Biochemist: A leucine on one of the target's helices lies amid several hydrophobic side chains of this nanobody. The target is a bacterial methylated-DNA--[protein]-cysteine S-methyltransferase.

Target sequence: MAITQKDGIGYEGPVLFAFDGAELCFLGLTDQQADLQKHFPQSALAPATNVQLKAAKNWLLTGEDAPAMTLYGTAFQQKVWKELLKIPCGKTVTYQYVAEKIGKPKAVRAVGSAVGKNPLSVFVPCHRVVHTSGGKVNYGWGAEIKLQLLTFESLL

Starting nanobody: QVQLQESGGGLVQAGGSLRLSCAASGNTSNILLMGWYRQAPGKERELVAGIVTGSKPLYADSVKGRFTISRDNAKNTVYLQMNSLKPEDTAVYYCAVADSDYDIDIDLFPYWGQGTQVTVSS

Predicted complex (target, then binder):
Amino acid sequence: MAITQKDGIGYEGPVLFAFDGAELCFLGLTDQQADLQKHFPQSALAPATNVQLKAAKNWLLTGEDAPAMTLYGTAFQQKVWKELLKIPCGKTVTYQYVAEKIGKPKAVRAVGSAVGKNPLSVFVPCHRVVHTSGGKVNYGWGAEIKLQLLTFESLL
Amino acid sequence: QVQLQESGGGLVQAGGSLRLSCAASGNTSNILLMGWYRQAPGKERELVAGIVTGSKPLYADSVKGRFTISRDNAKNTVYLQMNSLKPEDTAVYYCAVADSDYDIDIDLFPYWGQGTQVTVSS
Repeated sequence: MAITQKDGIGYEGPVLFAFDGAELCFLGLTDQQADLQKHFPQSALAPATNVQLKAAKNWLLTGEDAPAMTLYGTAFQQKVWKELLKIPCGKTVTYQYVAEKIGKPKAVRAVGSAVGKNPLSVFVPCHRVVHTSGGKVNYGWGAEIKLQLLTFESLL
Repeated sequence: QVQLQESGGGLVQAGGSLRLSCAASGNTSNILLMGWYRQAPGKERELVAGIVTGSKPLYADSVKGRFTISRDNAKNTVYLQMNSLKPEDTAVYYCAVADSDYDIDIDLFPYWGQGTQVTVSS
């Protein structure tokens, strides 16, 4: 459930947060505002205040006091993301497994698309979803970051 | 396909040092993650250290401060410098790698070496 990580998340690069009011709605492993725009092309979001940023960074470092969060997406996307939230740290599942768990076993491509559109990286652990037969490593922030997150989690 | 060859294991007294090497050959151009596992008799294989291209090394708590992983990209070689060795470090050490064209579905690493024995006597 909660991410409890004594030494953060094993990633030390840039992180971009966005809030809708008091609720975190975007977490990207990036310093590029364009990545936020891709997720939220309607410009209703603003960068976090210094207070919000400090709270979100502390949560990433400690796993404690997570900000309130909301997942903006279609009903299908939300079903996928809620299933991803069940994947424990240090474990992985396949895209096919997720498709089966949401009752859509033939929708593997659509699951892959939804996984890739995850707006709350790390919190919704899309990095824990892998291919069945060792296909191309896919992650919105690149294979290097995915492998770094998984390596860190394997060492906990 | 990637082939891995470990070397540098052996017998050492407690407190001593060893440096393991692992040379990668074959299709090495896309290797992103290199790591070392160990397996003691009767125990499950455990990840000891890993290094992802562009990121700092990661270590198991049991070896932090004593072991250092490094890589030489020109030689496609990963090293494990093991200092202050303890009898509980006795194990077969395996080199492992992952590349960008292989997603990790069961194990973190698809490619493995044959292993090299490290024995630490008291």

Structural biologist: That is L147, numbering each chain sequentially rather than by an antibody scheme. The binder's CDR1 and CDR2 lie against its helix, while CDR3 also reaches the target loop spanning V130 to V137. All structures and binding outcomes here are computed predictions, not measurements.

Biochemist: Take D to P at position 105 in CDR3, where the aspartate only grazes target T92 and V130 through S133. Does that weaken binding?

Structural biologist: Not weaker; predicted stronger, in fact, so this candidate becomes the current lead. Proline packs on target V130, and binder D103 gains a backbone hydrogen bond with H131, though binder L108 loses L150. The ring may steady CDR3 in a suitable shape.

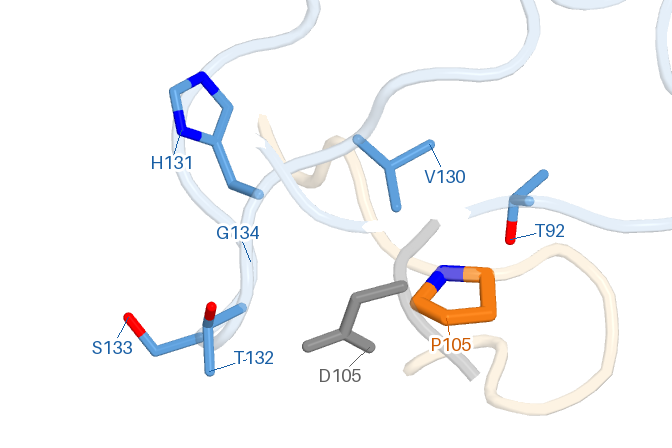
D to P at position 105 near target T92 and V130 to G134, with the old side chain gray, the new one orange and target residues blue. These views use one predicted model apiece and draw its polar contacts as dashes; some don't hold up in repeat predictions, and the text doesn't count them.

Biochemist: CDR2's L58 rests on target T151 and F152. Does the binder do better with L to F at position 58?

Structural biologist: No, the prediction is far worse, with no reliable binding pose. The rigid aromatic ring may be too bulky against the helix.

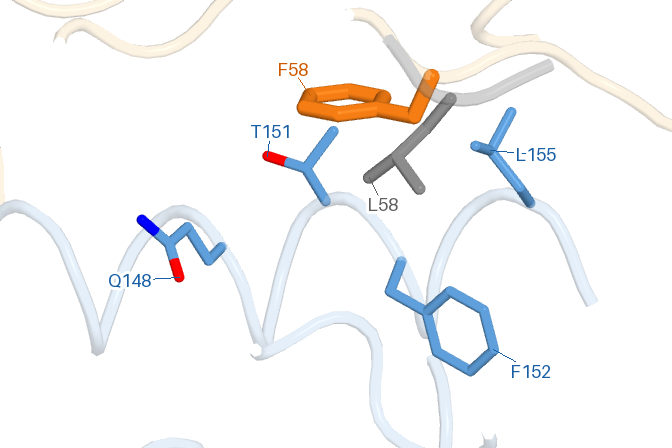
L to F at position 58, near target Q148, T151, F152 and L155.

Biochemist: Is D to Q at position 101 a gain or a loss? This CDR3 aspartate skims target G134, G135 and K136.

Structural biologist: Seemingly a wash in the model, so D101 stays. Glutamine skims the same residues, and despite small contact shifts elsewhere, the charge here appears dispensable.

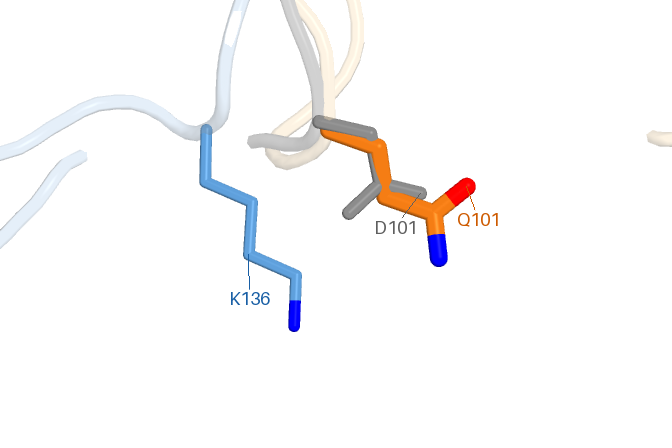
D to Q at position 101, near target K136.

Biochemist: G54 in CDR2 hardly meets target Q148. Will G to R at position 54 bind worse?

Structural biologist: No, about equally by prediction, and the glycine remains. Arginine forms a salt bridge with target E144, but the cost of ordering and desolvating a long side chain may cancel the benefit.

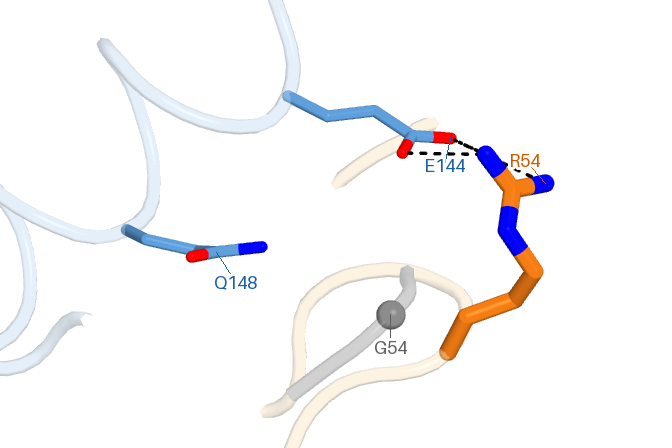
G to R at position 54, near target E144 and Q148.

Biochemist: In the current lead, CDR1's L33 just brushes target T151. After L to D at position 33, how well does it bind?

Structural biologist: Far less well than before, the model suggests, and no dependable pose emerges. That light contact hardly explains the drop, but a carboxylate may be costly beside the target's nonpolar L147.

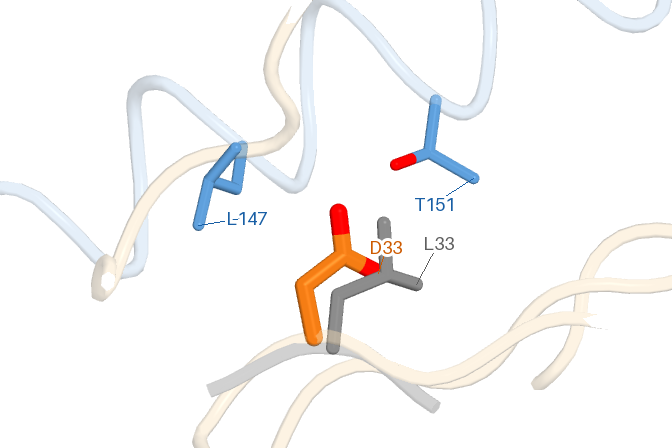
L to D at position 33, laid onto the earlier design's pose near target L147 and T151.

Biochemist: Does D to T at position 99 lose or gain affinity? This CDR3 aspartate lightly touches target V137.

Structural biologist: Neither is predicted, so D99 stays. Threonine makes the same faint contact, suggesting that this side chain contributes little.

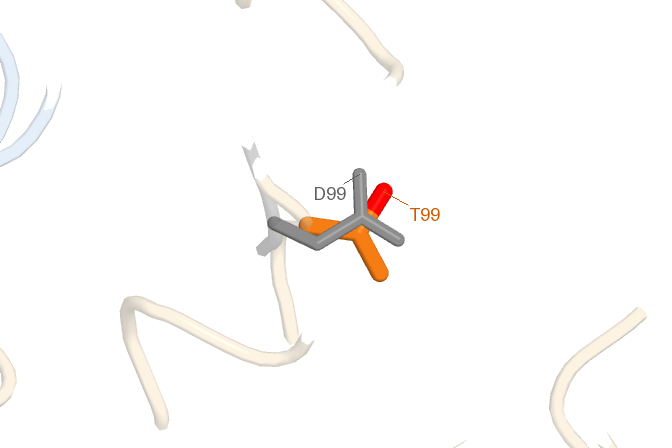
D to T at position 99, with no target residue close enough to be drawn.

Biochemist: CDR1's L32 packs against target A143, E144 and L147. Does L to H at position 32 make a weaker binder?

Structural biologist: Yes, weaker in the prediction. Histidine hydrogen-bonds to E144 but gives up the packing. Binder L33 and L108 gain contacts, while S100 and D103 lose backbone bonds to the target loop. The new polar bond apparently cannot replace leucine's fit.

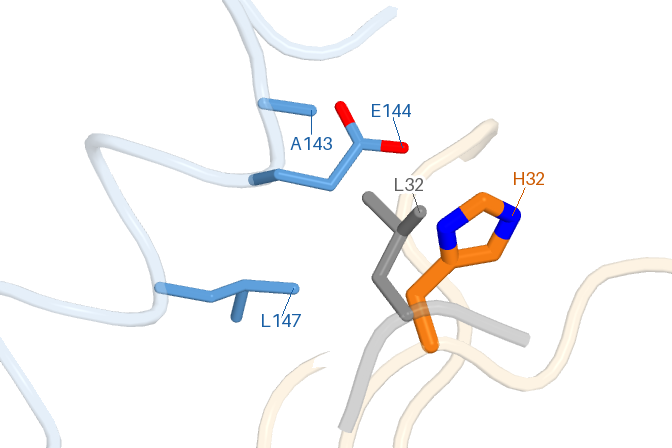
L to H at position 32, near target A143, E144 and L147.

Biochemist: CDR3's D103 packs on target V130, H131 and V137, pairs backbones with H131 and G135, and forms a salt bridge with K146. Is binding better with D to E at position 103?

Structural biologist: Yes, it is predicted to be better, and this becomes the current lead, keeping P105. Glutamate retains the salt bridge and the V130 and V137 packing, hydrogen-bonds to H131's backbone, and pairs backbones with G134 and G135. Binder P105 also gains T92 and T132, and L33 gains L147. The extra methylene may let the acid reach K146 while CDR3 settles more comfortably.

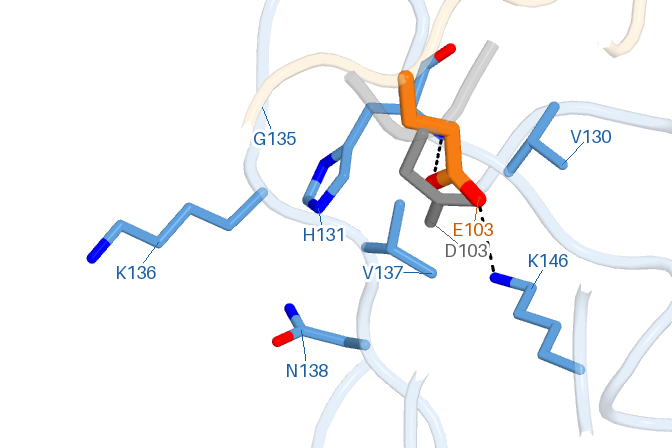
D to E at position 103, near target V130, H131, G135, V137 and K146.

Biochemist: Binder L33 now lies against target L147. Is L to K at position 33 a gain or a loss?

Structural biologist: Seemingly a large loss, with the model unable to place the binder confidently. Like aspartate, lysine probably brings charge to a spot suited to a hydrophobic side chain.

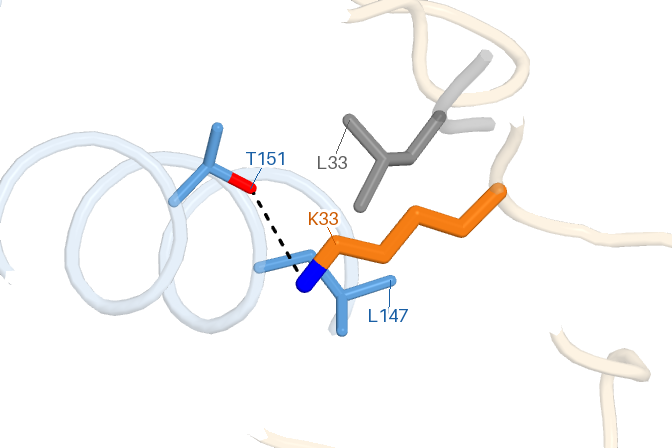
L to K at position 33, near target L147 and T151.

Biochemist: CDR3's L108 covers target L150 and T151. Will L to K at position 108 bind worse?

Structural biologist: Yes, far worse by prediction. Lysine makes no lasting target contact, and binder I106 takes over that patch. Binder L33, S100 and P105 lose contacts too, suggesting that CDR3 rearranges to avoid burying the charge.

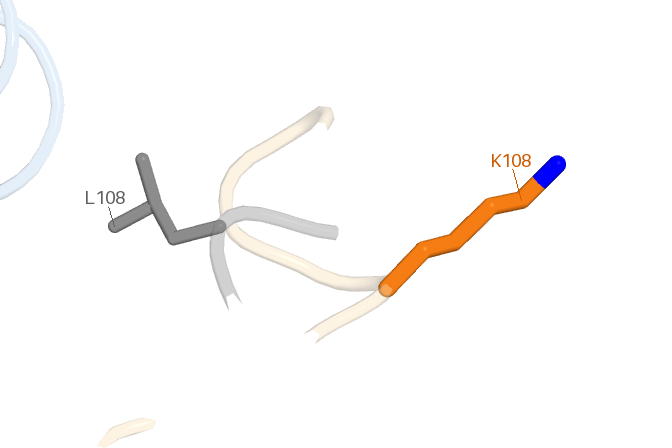
L to K at position 108, with the old binder laid onto the new pose and no target residue close enough to be drawn.

Biochemist: Binder L32 still sits on target A143, E144 and L147. After L to P at position 32, how well does it bind?

Structural biologist: Probably less well, according to the model. Proline keeps only L147, although binder T53 picks up E144. As with histidine, the lost coverage is a likely cause, and proline may also distort CDR1.

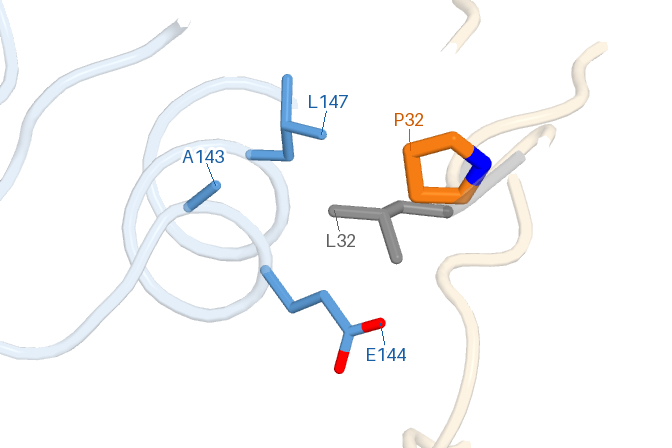
L to P at position 32, near target A143, E144 and L147.

Biochemist: Binder E103 holds the target loop and pairs with K146. Does E to N at position 103 lose or gain affinity against the current lead?

Structural biologist: It loses predicted affinity. Asparagine packs on H131 and bonds to its backbone, but the salt bridge, the valine contacts and the bonds to G134 and G135 disappear. Both acids reach K146, so charge probably helps seat this residue.

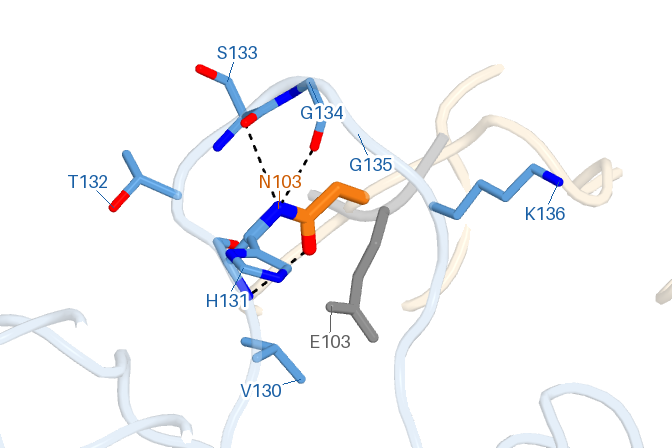
E to N at position 103, near target V130 to K136.

Biochemist: CDR2's V52 nestles against target E144, L147 and Q148. Does V to A at position 52 weaken the binder?

Structural biologist: Yes, it is predicted to be much weaker, and no convincing pose remains. Removing valine's branches probably leaves a gap against the helix.

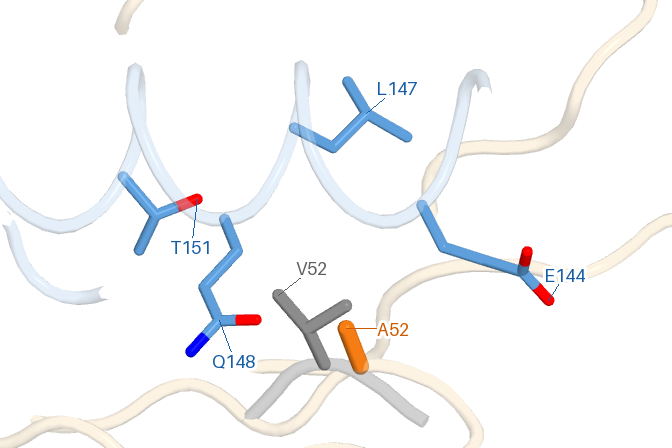
V to A at position 52, near target E144, L147, Q148 and T151.

Biochemist: S55 in CDR2 leans on target Q148. Is binding better with S to Q at position 55?

Structural biologist: Yes, better in the model, so Q55 joins P105 and E103 in the current lead. Glutamine packs on the same Q148. Its length may cover more of that polar surface, but the contacts alone don't explain the gain.

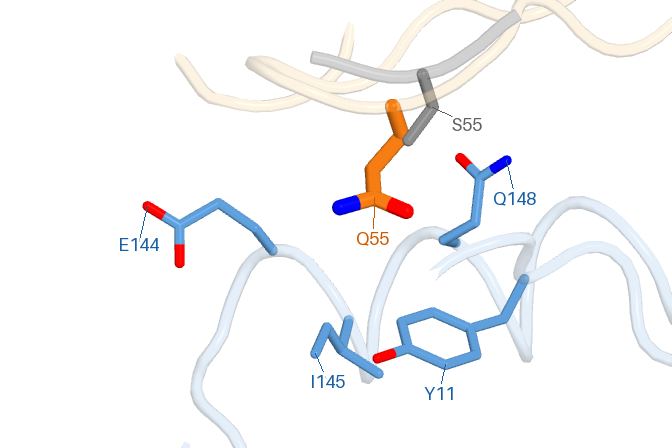
S to Q at position 55, near target Y11, E144, I145 and Q148.

Biochemist: With binder L33 resting on target L147, is L to F at position 33 a gain or a loss?

Structural biologist: Seemingly a large predicted loss, without a trustworthy pose. Phenylalanine is nonpolar yet fares badly like aspartate and lysine, so this position probably needs leucine's size and shape as well as its hydrophobicity.

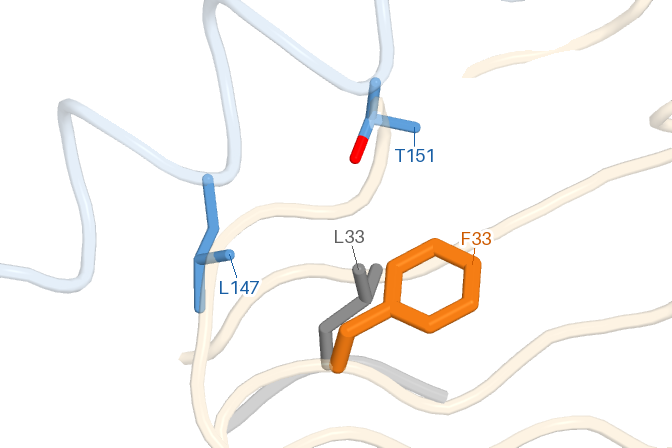
L to F at position 33, laid onto the earlier design's pose near target L147 and T151.

Biochemist: Will L to I at position 32 bind worse? The leucine spans target A143, E144 and L147.

Structural biologist: No, the model has them binding about equally, so leucine stays. Isoleucine preserves all that packing, unlike histidine or proline, which suggests that a similarly sized aliphatic side chain suffices.

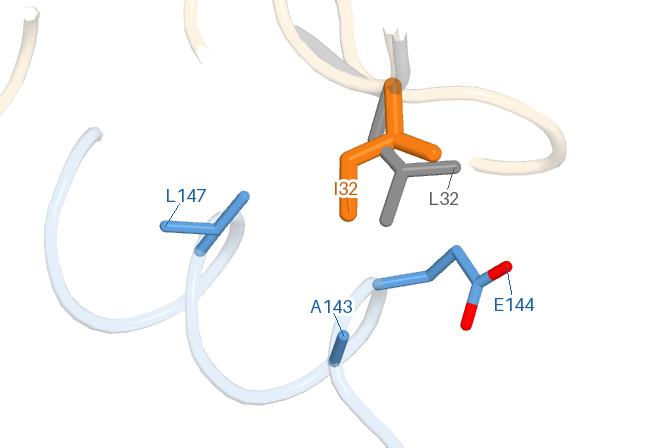
L to I at position 32, near target A143, E144 and L147.

Biochemist: Which candidate is best overall?

Structural biologist: The one combining D to P at position 105, D to E at position 103 and S to Q at position 55. It is predicted to bind far better than the start, with a confidently modelled interface.

Final nanobody: QVQLQESGGGLVQAGGSLRLSCAASGNTSNILLMGWYRQAPGKERELVAGIVTGQKPLYADSVKGRFTISRDNAKNTVYLQMNSLKPEDTAVYYCAVADSDYEIPIDLFPYWGQGTQVTVSS

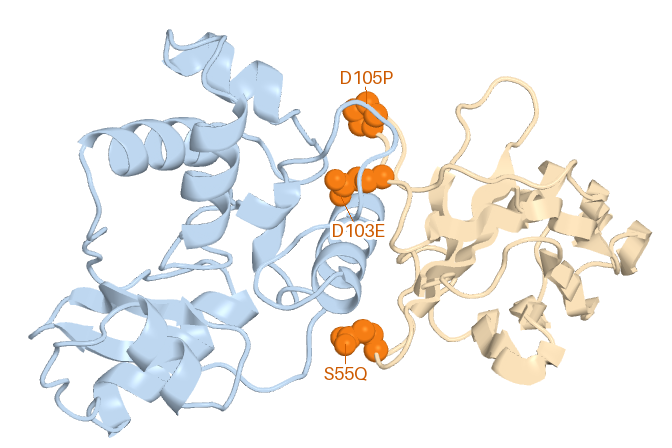
The final complex, with the target pale blue, the binder pale orange and side chains that differ from the start as orange spheres.

Biochemist: What does this target want from a binder?

Structural biologist: The predictions favor closely fitted aliphatic side chains along the helix. Binder L32, L33 and V52 surround target L147, with isoleucine also acceptable at 32. Binder L58 covers T151 and F152, L108 covers L150 and T151, and the longer, polar Q55 suits target Q148.

At the target loop, they favor an acid at binder position 103, preferably glutamate, bonding to the backbone and pairing with K146, with proline nearby at 105. The changes tried at binder positions 54, 99 and 101 make little difference, even with an added salt bridge.

They argue against charge at binder positions 33 and 108, phenylalanine at 33 and 58, shrinking 52 to alanine, histidine or proline at 32, and removing the acid at 103.